# Reshaping a helical minibinder for a bacterial nuclear transport factor 2 family protein

Target, a bacterial nuclear transport factor 2 family protein: MTEQDVQDWLDAYGQAWVEGDADQAAALFSDIATYRETPFDDAMRGRGEIREYWQKNAADAQIDVEFSSQVWAVNDDTAIAGWQACFTRKASRTRVELDGTFKLVFSGGSGTLLCMRLEEWWHIRES

Starting binder, 88 residues: SEAEKIVAKYAEKFVKALEEGEIKSYKDFLETLIVILSEALVDIFLAVLRKRKEQSPEAAKEIEALEALRQELRALRKKAKEELEELE

Folding the sequences together gives this model.
């Protein structure tokens, strides 16, 4: 797994967010993947829970999404990346900025790279 | 072509799901179709990124075909989602 492989995956993740496409976001993950949005909550498990989370909290709730990312490190199947996002909340019309870090573990299989585990930490600013 | 390879890959995956008895209702059919089309859309996006790095006339033609396929698959998935919604 190369740094470019991870960057391409992050670009696909970002595109799914920009388009509000929860089904395409879920397709980036293994069917047994875990997704820990915050260290204070239990991880979501499997594509179904990931899709539902994305549909409700991103696709249905946000517009004018922007995303960027940078791979910081790759070791075997694990990557660490920085990312930035901003969007407008539909309900409140407030602009949100996020700056965060991903820890990503990928499947070791051949073919399309699928995420097995996503953990994130982020700071938020609203205006 | 890359577009033809992606079509073949995901058509085969769908046929396999039918043969293994994983689709037992029209609802199952629609749900499976949406998943497989979404997987194909990810592969198309990644293929476009790879072909852009090649920077050749052949790669440019493949990108056009991949983007046309993307539009077709997104339209089909939209119809499947609408029909699934009507079942519920």
């Amino acid at each position: 797994m190369t740094e470019q492989d991870v960057q391409d995956w992050l670009d696909a993740y970002g595109q799914a967010w920009v388009e509000g496409d929860a089904d395409q976001a879920a397709a980036l993950f293994s069917d047994i993947a875990t997704y820990r949005e915050t260290p204070f909550d239990d991880a979501m498990r499997g594509r179904g829970e990931i899709r539902e989370y994305w549909q409700k909290n991103a696709a249905d709730a946000q517009i004018d999404v922007e995303f960027s990312s940078q791979v910081w490190a790759v070791n075997d199947d694990t990557a660490i990346a920085g990312w930035q996002a901003c969007f407008t909340r539909k309900a409140s019309r407030t602009r949100v900025e996020l700056d965060g870090t991903f820890k990503l573990v990928f499947s070791g299989g051949s073919g399309t790279l699928l995420c097995m585990r996503l953990e994130e930490w982020w700071h938020i600013r609203e205006s | 072509s890359e577009a033809e390879k992606i079509v073949a890959k995901y058509a085969e995956k769908f046929v396999k799901a039918l043969e293994e008895g994983e689709i037992k209702s029209y609802k199952d059919f629609l749900e499976t179709l949406i998943v497989i089309l979404s997987e194909a859309l990810v592969d198309i996006f990644l293929a476009v990124l790879r072909k852009r790095k090649e920077q050749s006339p052949e790669a440019a033609k493949e990108i056009e075909a991949l983007e046309a396929l993307r539009q077709e698959l997104r339209a089909l998935r939209k119809k499947a989602k609408e029909e699934l919604e009507e079942l519920e």

The site was largely helical and acidic. Binder helix 2 lay across target D8, D11, A12, Q15, Q24 and L28 and reached loop residue T112, while helix 3 presented basic side chains to target E19, D21 and D23.

All structures and outcomes here were computational predictions, and none was measured. Each round made replacements in the parent sequence, the best design up to that point.

## Round 1: L49V/K53E/K81R

In the binder, L49 rested on target D8, K53 formed a salt bridge with D8, and K81 formed one with target D23. The variant was inferior by the score.

V49 and E53 made no lasting contact. R81 kept the bridge but pressed against target R51, a like charge. Losing contacts with D8 and adding repulsion may both have hurt.

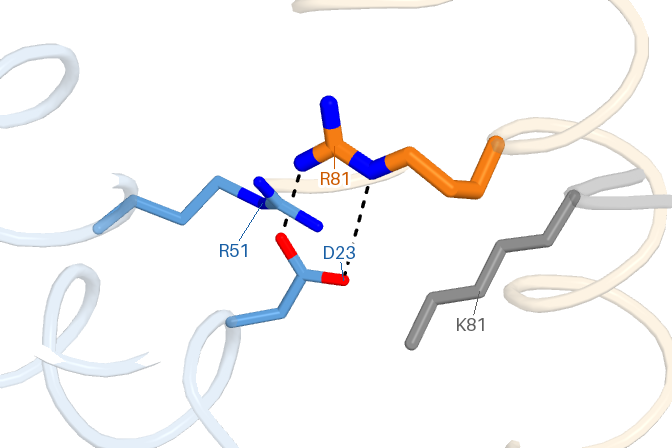
K81R near target D23 and R51, with the old side chain gray, the new one orange and target residues blue. Only one of the repeated predictions is pictured each time, with dashes for its possible hydrogen bonds; only those that persist from model to model count as bonds in the text.

## Round 2: L46E/K53Q

Binder L46 packed against target D8, the partner of K53. The calculation strongly disfavored this pair.

E46 only grazed target D8, W9, A12 and T112, and Q53 brushed Q4. Adding an acid and removing a base probably suited this acidic patch poorly.

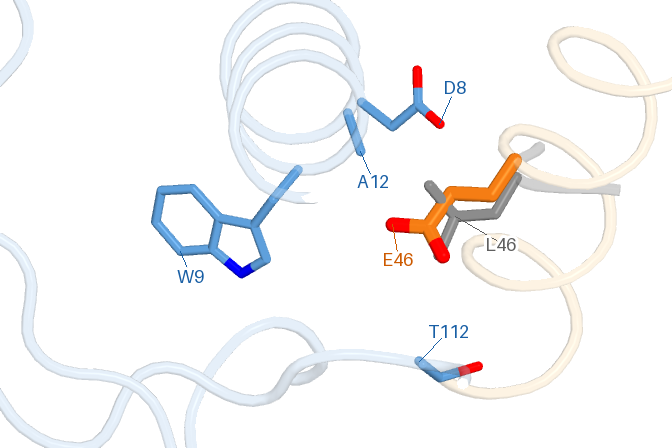
L46E with target D8, W9, A12 and T112.

## Round 3: V42S/F45L

Binder V42 sat against target Q24 and L28, and F45 covered D11, A12 and Q15. The result was far inferior by the score.

No reliable binding pose emerged. Both replacements removed nonpolar surface, plausibly eroding the center of the interface.

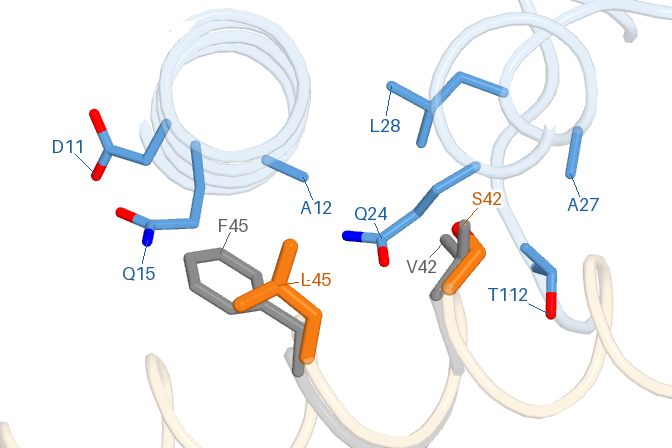
V42S/F45L with target D11, A12, Q15, Q24 and L28.

## Round 4: L41N/K81S

Binder L41 leaned on target Q24, and K81 paired with D23. These replacements were heavily disfavored by the calculation.

The binder's placement became uncertain. Short polar side chains likely supplied neither leucine's packing nor lysine's reach and charge.

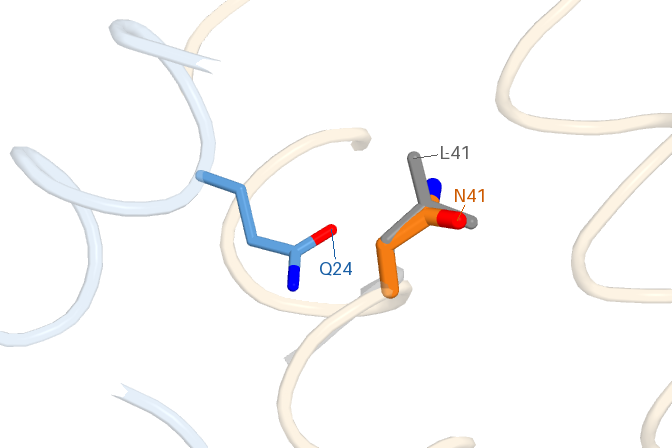
L41N beside target Q24.

## Round 5: I34N/L46F/K81N

Binder I34 skimmed target D23, L46 met D8, and K81 bridged to D23. By the score, the variant was much inferior.

N34 stayed marginal, and N81 made only a hydrogen bond to D23. F46 spread over target D8, W9, A12 and T112, but binder V42 lost Q24. The ring may have shifted the helix, or the missing salt bridge may have outweighed the extra packing.

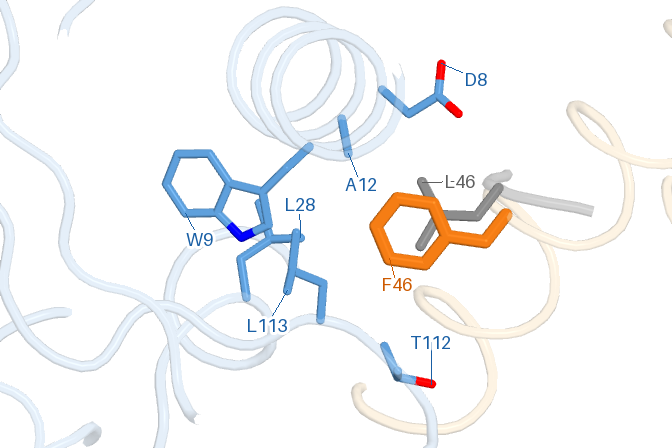
L46F with target D8, W9, A12 and T112.

## Round 6: S38R/L41H/V42E

Binder S38 touched target D23, L41 touched Q24, and V42 lay on Q24 and L28. The calculation disfavored the trio by a wide margin.

The complex could not be modelled with confidence. Larger or more polar groups in this snug patch probably brought crowding and the cost of burying charge.

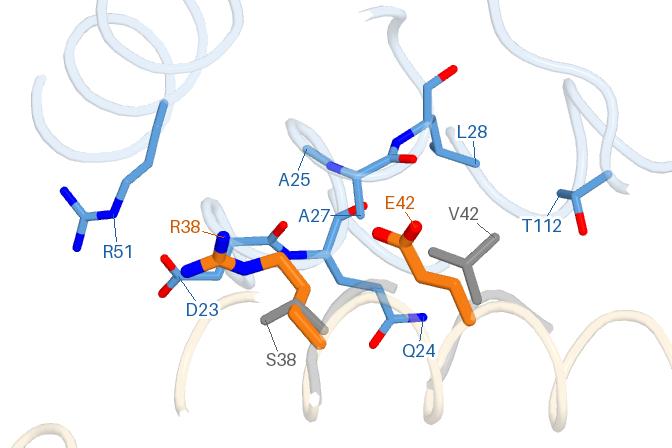
S38R/V42E overlaid on the parent's pose, near target D23, Q24 and L28.

## Round 7: F45Y/K53M/R74I

Binder F45 covered target D11, A12 and Q15, K53 paired with D8, and R74 bridged to E19 and D21. This combination proved far inferior by the score.

It yielded no dependable pose. Tyrosine preserved the ring, so the removal of two positive charges seemed the likelier cause.

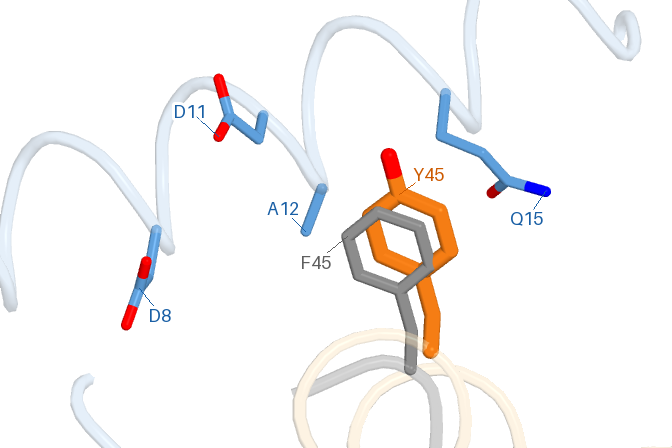
F45Y with target D8, D11, A12 and Q15.

## Round 8: K53V/R70Y

Binder K53 and R70 formed salt bridges with target D8 and E19, respectively. The pair was sharply disfavored by the calculation.

No convincing arrangement was found. Neither new side chain could offset an acid's charge, which presumably weakened the predicted hold of both helices.

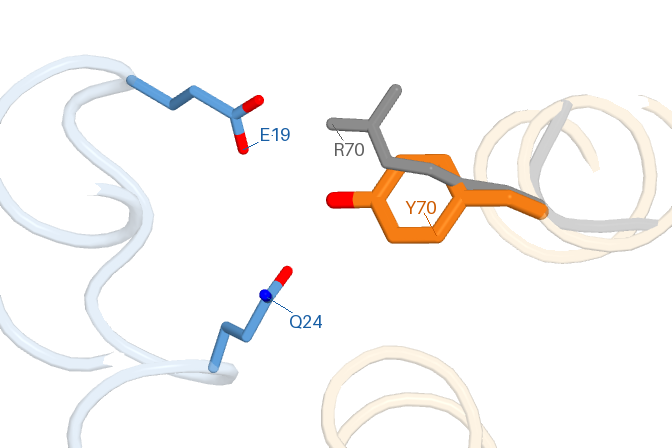
R70Y overlaid on the parent's pose, near target E19 and Q24.

## Round 9: F45V/K81V

Binder F45 lay over target D11, A12 and Q15, while K81 engaged D23. The score placed this variant as far inferior.

Its docking was unresolved. Valine was probably too small to replace the ring and could not form lysine's salt bridge.

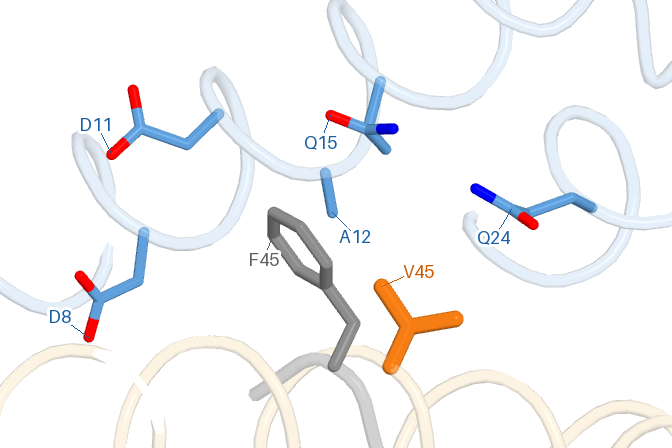
F45V with target D11, A12 and Q15.

## Round 10: L41I/L46I

The two binder leucines packed against target Q24 and D8, respectively. The calculation favored this variant, which became the parent sequence.

I41 stayed on Q24, while I46 settled on A12. Binder R50 gained salt bridges to target D5 and D8, and R70 gained a hydrogen bond to Q24. Isoleucine has leucine's size but branches nearer the backbone, and that may have reseated the helix enough to bring these arginines into range.

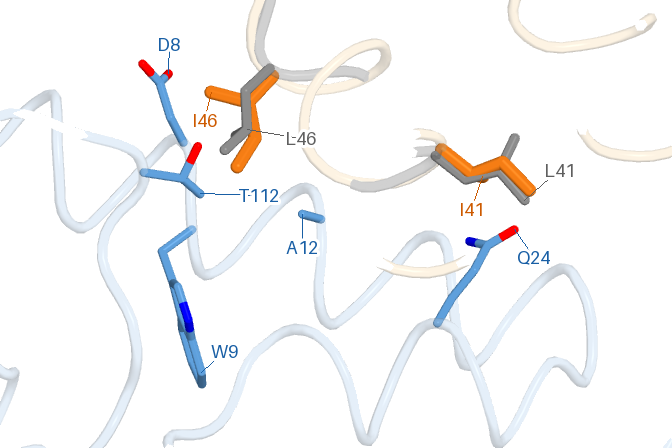
L41I/L46I with target D8, A12 and Q24.

## Round 11: I41A/R50W

Binder I41 contacted target Q24, and R50 bridged D5 and D8. Against the new parent, the variant was much inferior by the score.

No trustworthy pose remained. Alanine likely left a gap, and tryptophan offered bulk where two acids had met a positive charge.

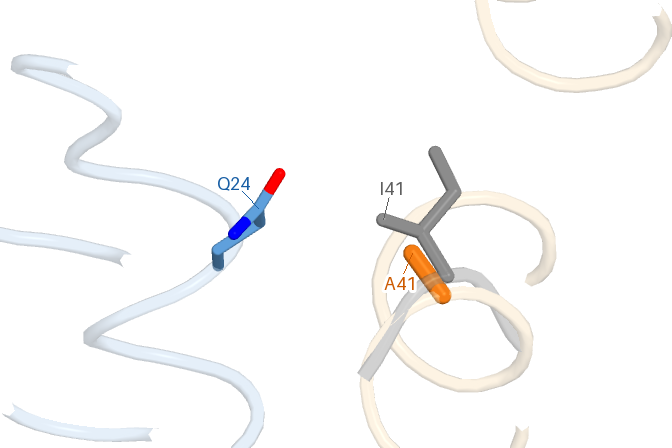
I41A overlaid on the parent's pose, beside target Q24.

## Round 12: V42L/D43Q

Binder V42 packed on target Q24 and L28, and D43 hydrogen-bonded to T112. The calculation disfavored the change.

Q43 kept that bond, while L42 touched L28 and T112 but left Q24. Binder S38 traded D23 for a backbone hydrogen bond with Q24, I46 lost A12, K53 lost its bridge to D8, and E67 approached the like-charged target E19. The longer leucine may have nudged the interface out of register.

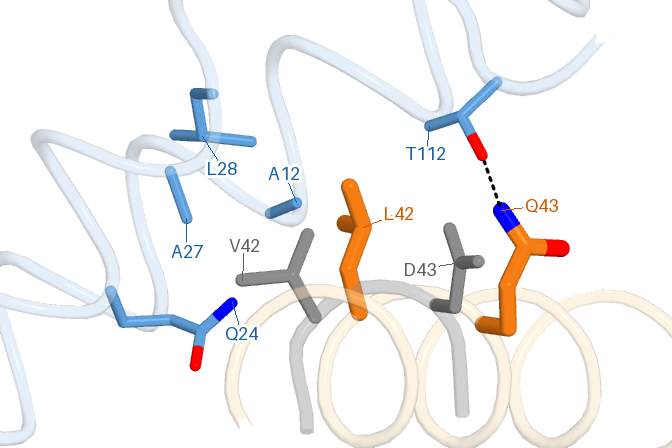
V42L/D43Q with target Q24, L28 and T112.

## Round 13: I41L/L49M

Binder I41 rested on target Q24, and L49 on D8 and D11. The score was essentially unchanged, and the parent was retained.

L41 hardly reached Q24, and M49 had no persistent partner. Binder I46 gained D8, but K53 lost Q4 and D8, and R70 lost its bond to Q24. These contacts did not explain the tie, though it hinted that I46 mattered more than I41 in round 10.

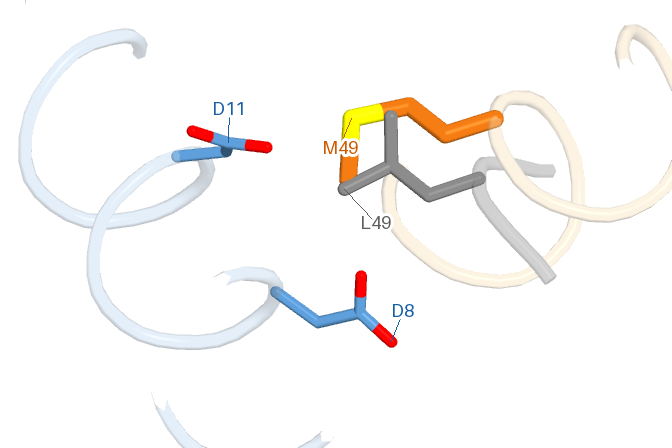
L49M with target D8 and D11.

## Round 14: E39A/F45Y/R52K

Binder E39 had formed a salt bridge with target R47, F45 covered D11, A12 and Q15, and R52 had no regular partner. The variant was superior by the score and became the parent sequence.

Y45 kept the same neighbors, A39 grazed target A27, and K52 remained unengaged. Binder R74 lost a hydrogen bond to Q24. The contacts offered no clear explanation, although shedding an acid near an acidic target might have helped. Tyrosine's acceptance here pointed to the lost charges as the problem in round 7.

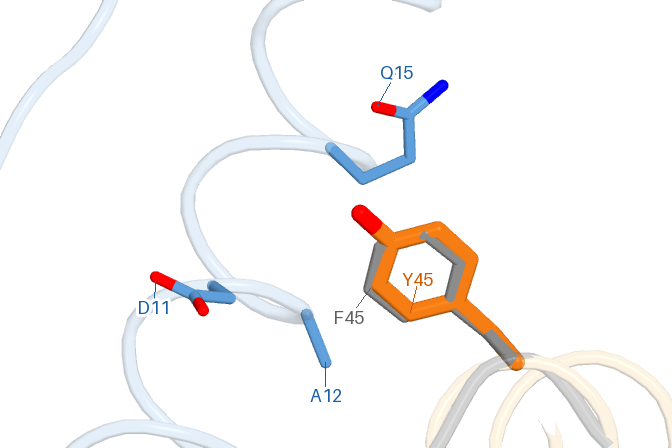
F45Y with target D11, A12 and Q15.

## Round 15: Y45H/I46S/R77Q

Binder Y45 covered target D11, A12 and Q15, I46 sat on A12, and R77 paired with D21. These replacements were strongly disfavored by the calculation.

The prediction gave no secure placement. Nonpolar packing and a salt bridge were probably sacrificed together.

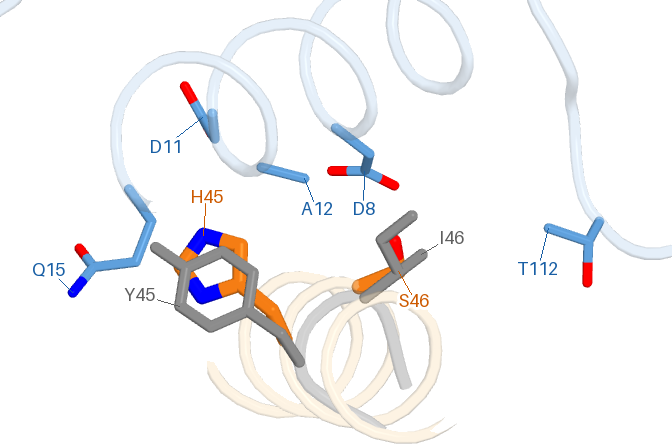
Y45H/I46S with target D11, A12 and Q15.

## Round 16: V42D/R74H

Binder V42 nestled against target Q24 and L28, and R74 bridged E19 and D21. The outcome was far inferior by the score.

The pose was again doubtful. Aspartate likely fitted poorly against L28, and the shorter, mostly neutral histidine was a weak substitute for arginine.

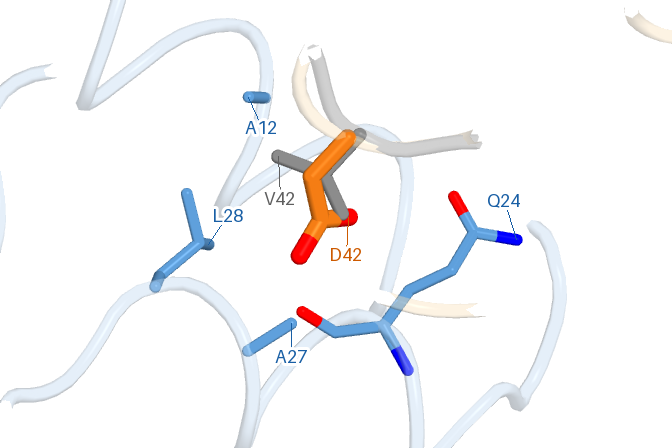
V42D overlaid on the parent's pose, near target Q24 and L28.

## Round 17: K53R/E86K

Binder K53 packed on target Q4 and bridged to D8, while E86 had no consistent target contact. The calculation favored the pair, and both were carried forward.

R53 kept both contacts, and K86 stayed clear of the target. Arginine's broader charged group or the binder's more positive net charge may have helped, but the two were not separated.

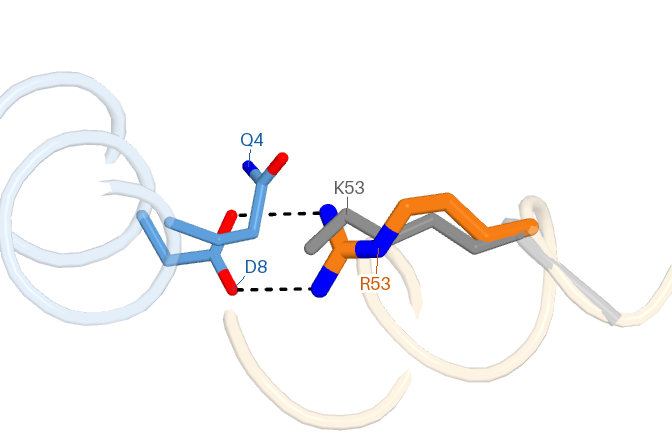
K53R with target Q4 and D8.

## What the predictions favor

The best design came from round 17 and carried E39A/L41I/F45Y/L46I/R52K/K53R/E86K. It was far superior to the start by the score, with a confidently predicted interface.

Final binder: SEAEKIVAKYAEKFVKALEEGEIKSYKDFLETLIVILSAAIVDIYIAVLRKKREQSPEAAKEIEALEALRQELRALRKKAKEELEKLE

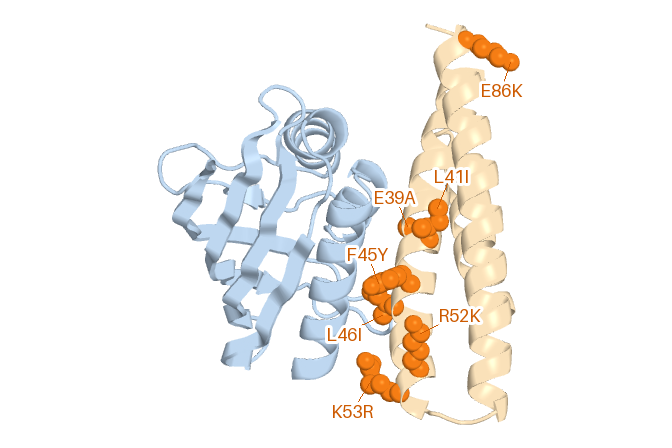
The final complex, with the target pale blue, the binder pale orange and side chains changed from the start shown as orange spheres.

The predictions favored a closely fitted nonpolar center on binder helix 2: isoleucine or leucine at 41 against target Q24, valine at 42 against Q24 and L28, tyrosine or phenylalanine at 45 over D11, A12 and Q15, and isoleucine at 46 on A12.

Around that center, they favored long, basic side chains. Binder R50 met target D5 and D8, R53 met D8, R70 met E19, R74 met E19 and D21, R77 met D21, and K81 met D23. Binder S38 on D23, L49 on D8 and a hydrogen bond from K9 to T112 completed the interface.

Because replacements always came in groups, the lessons rest on recurring patterns. Those patterns argued against shrinking the central residues or making them strongly polar, adding bulk at 42 or 46, placing acids near target D8, and neutralizing the basic rim.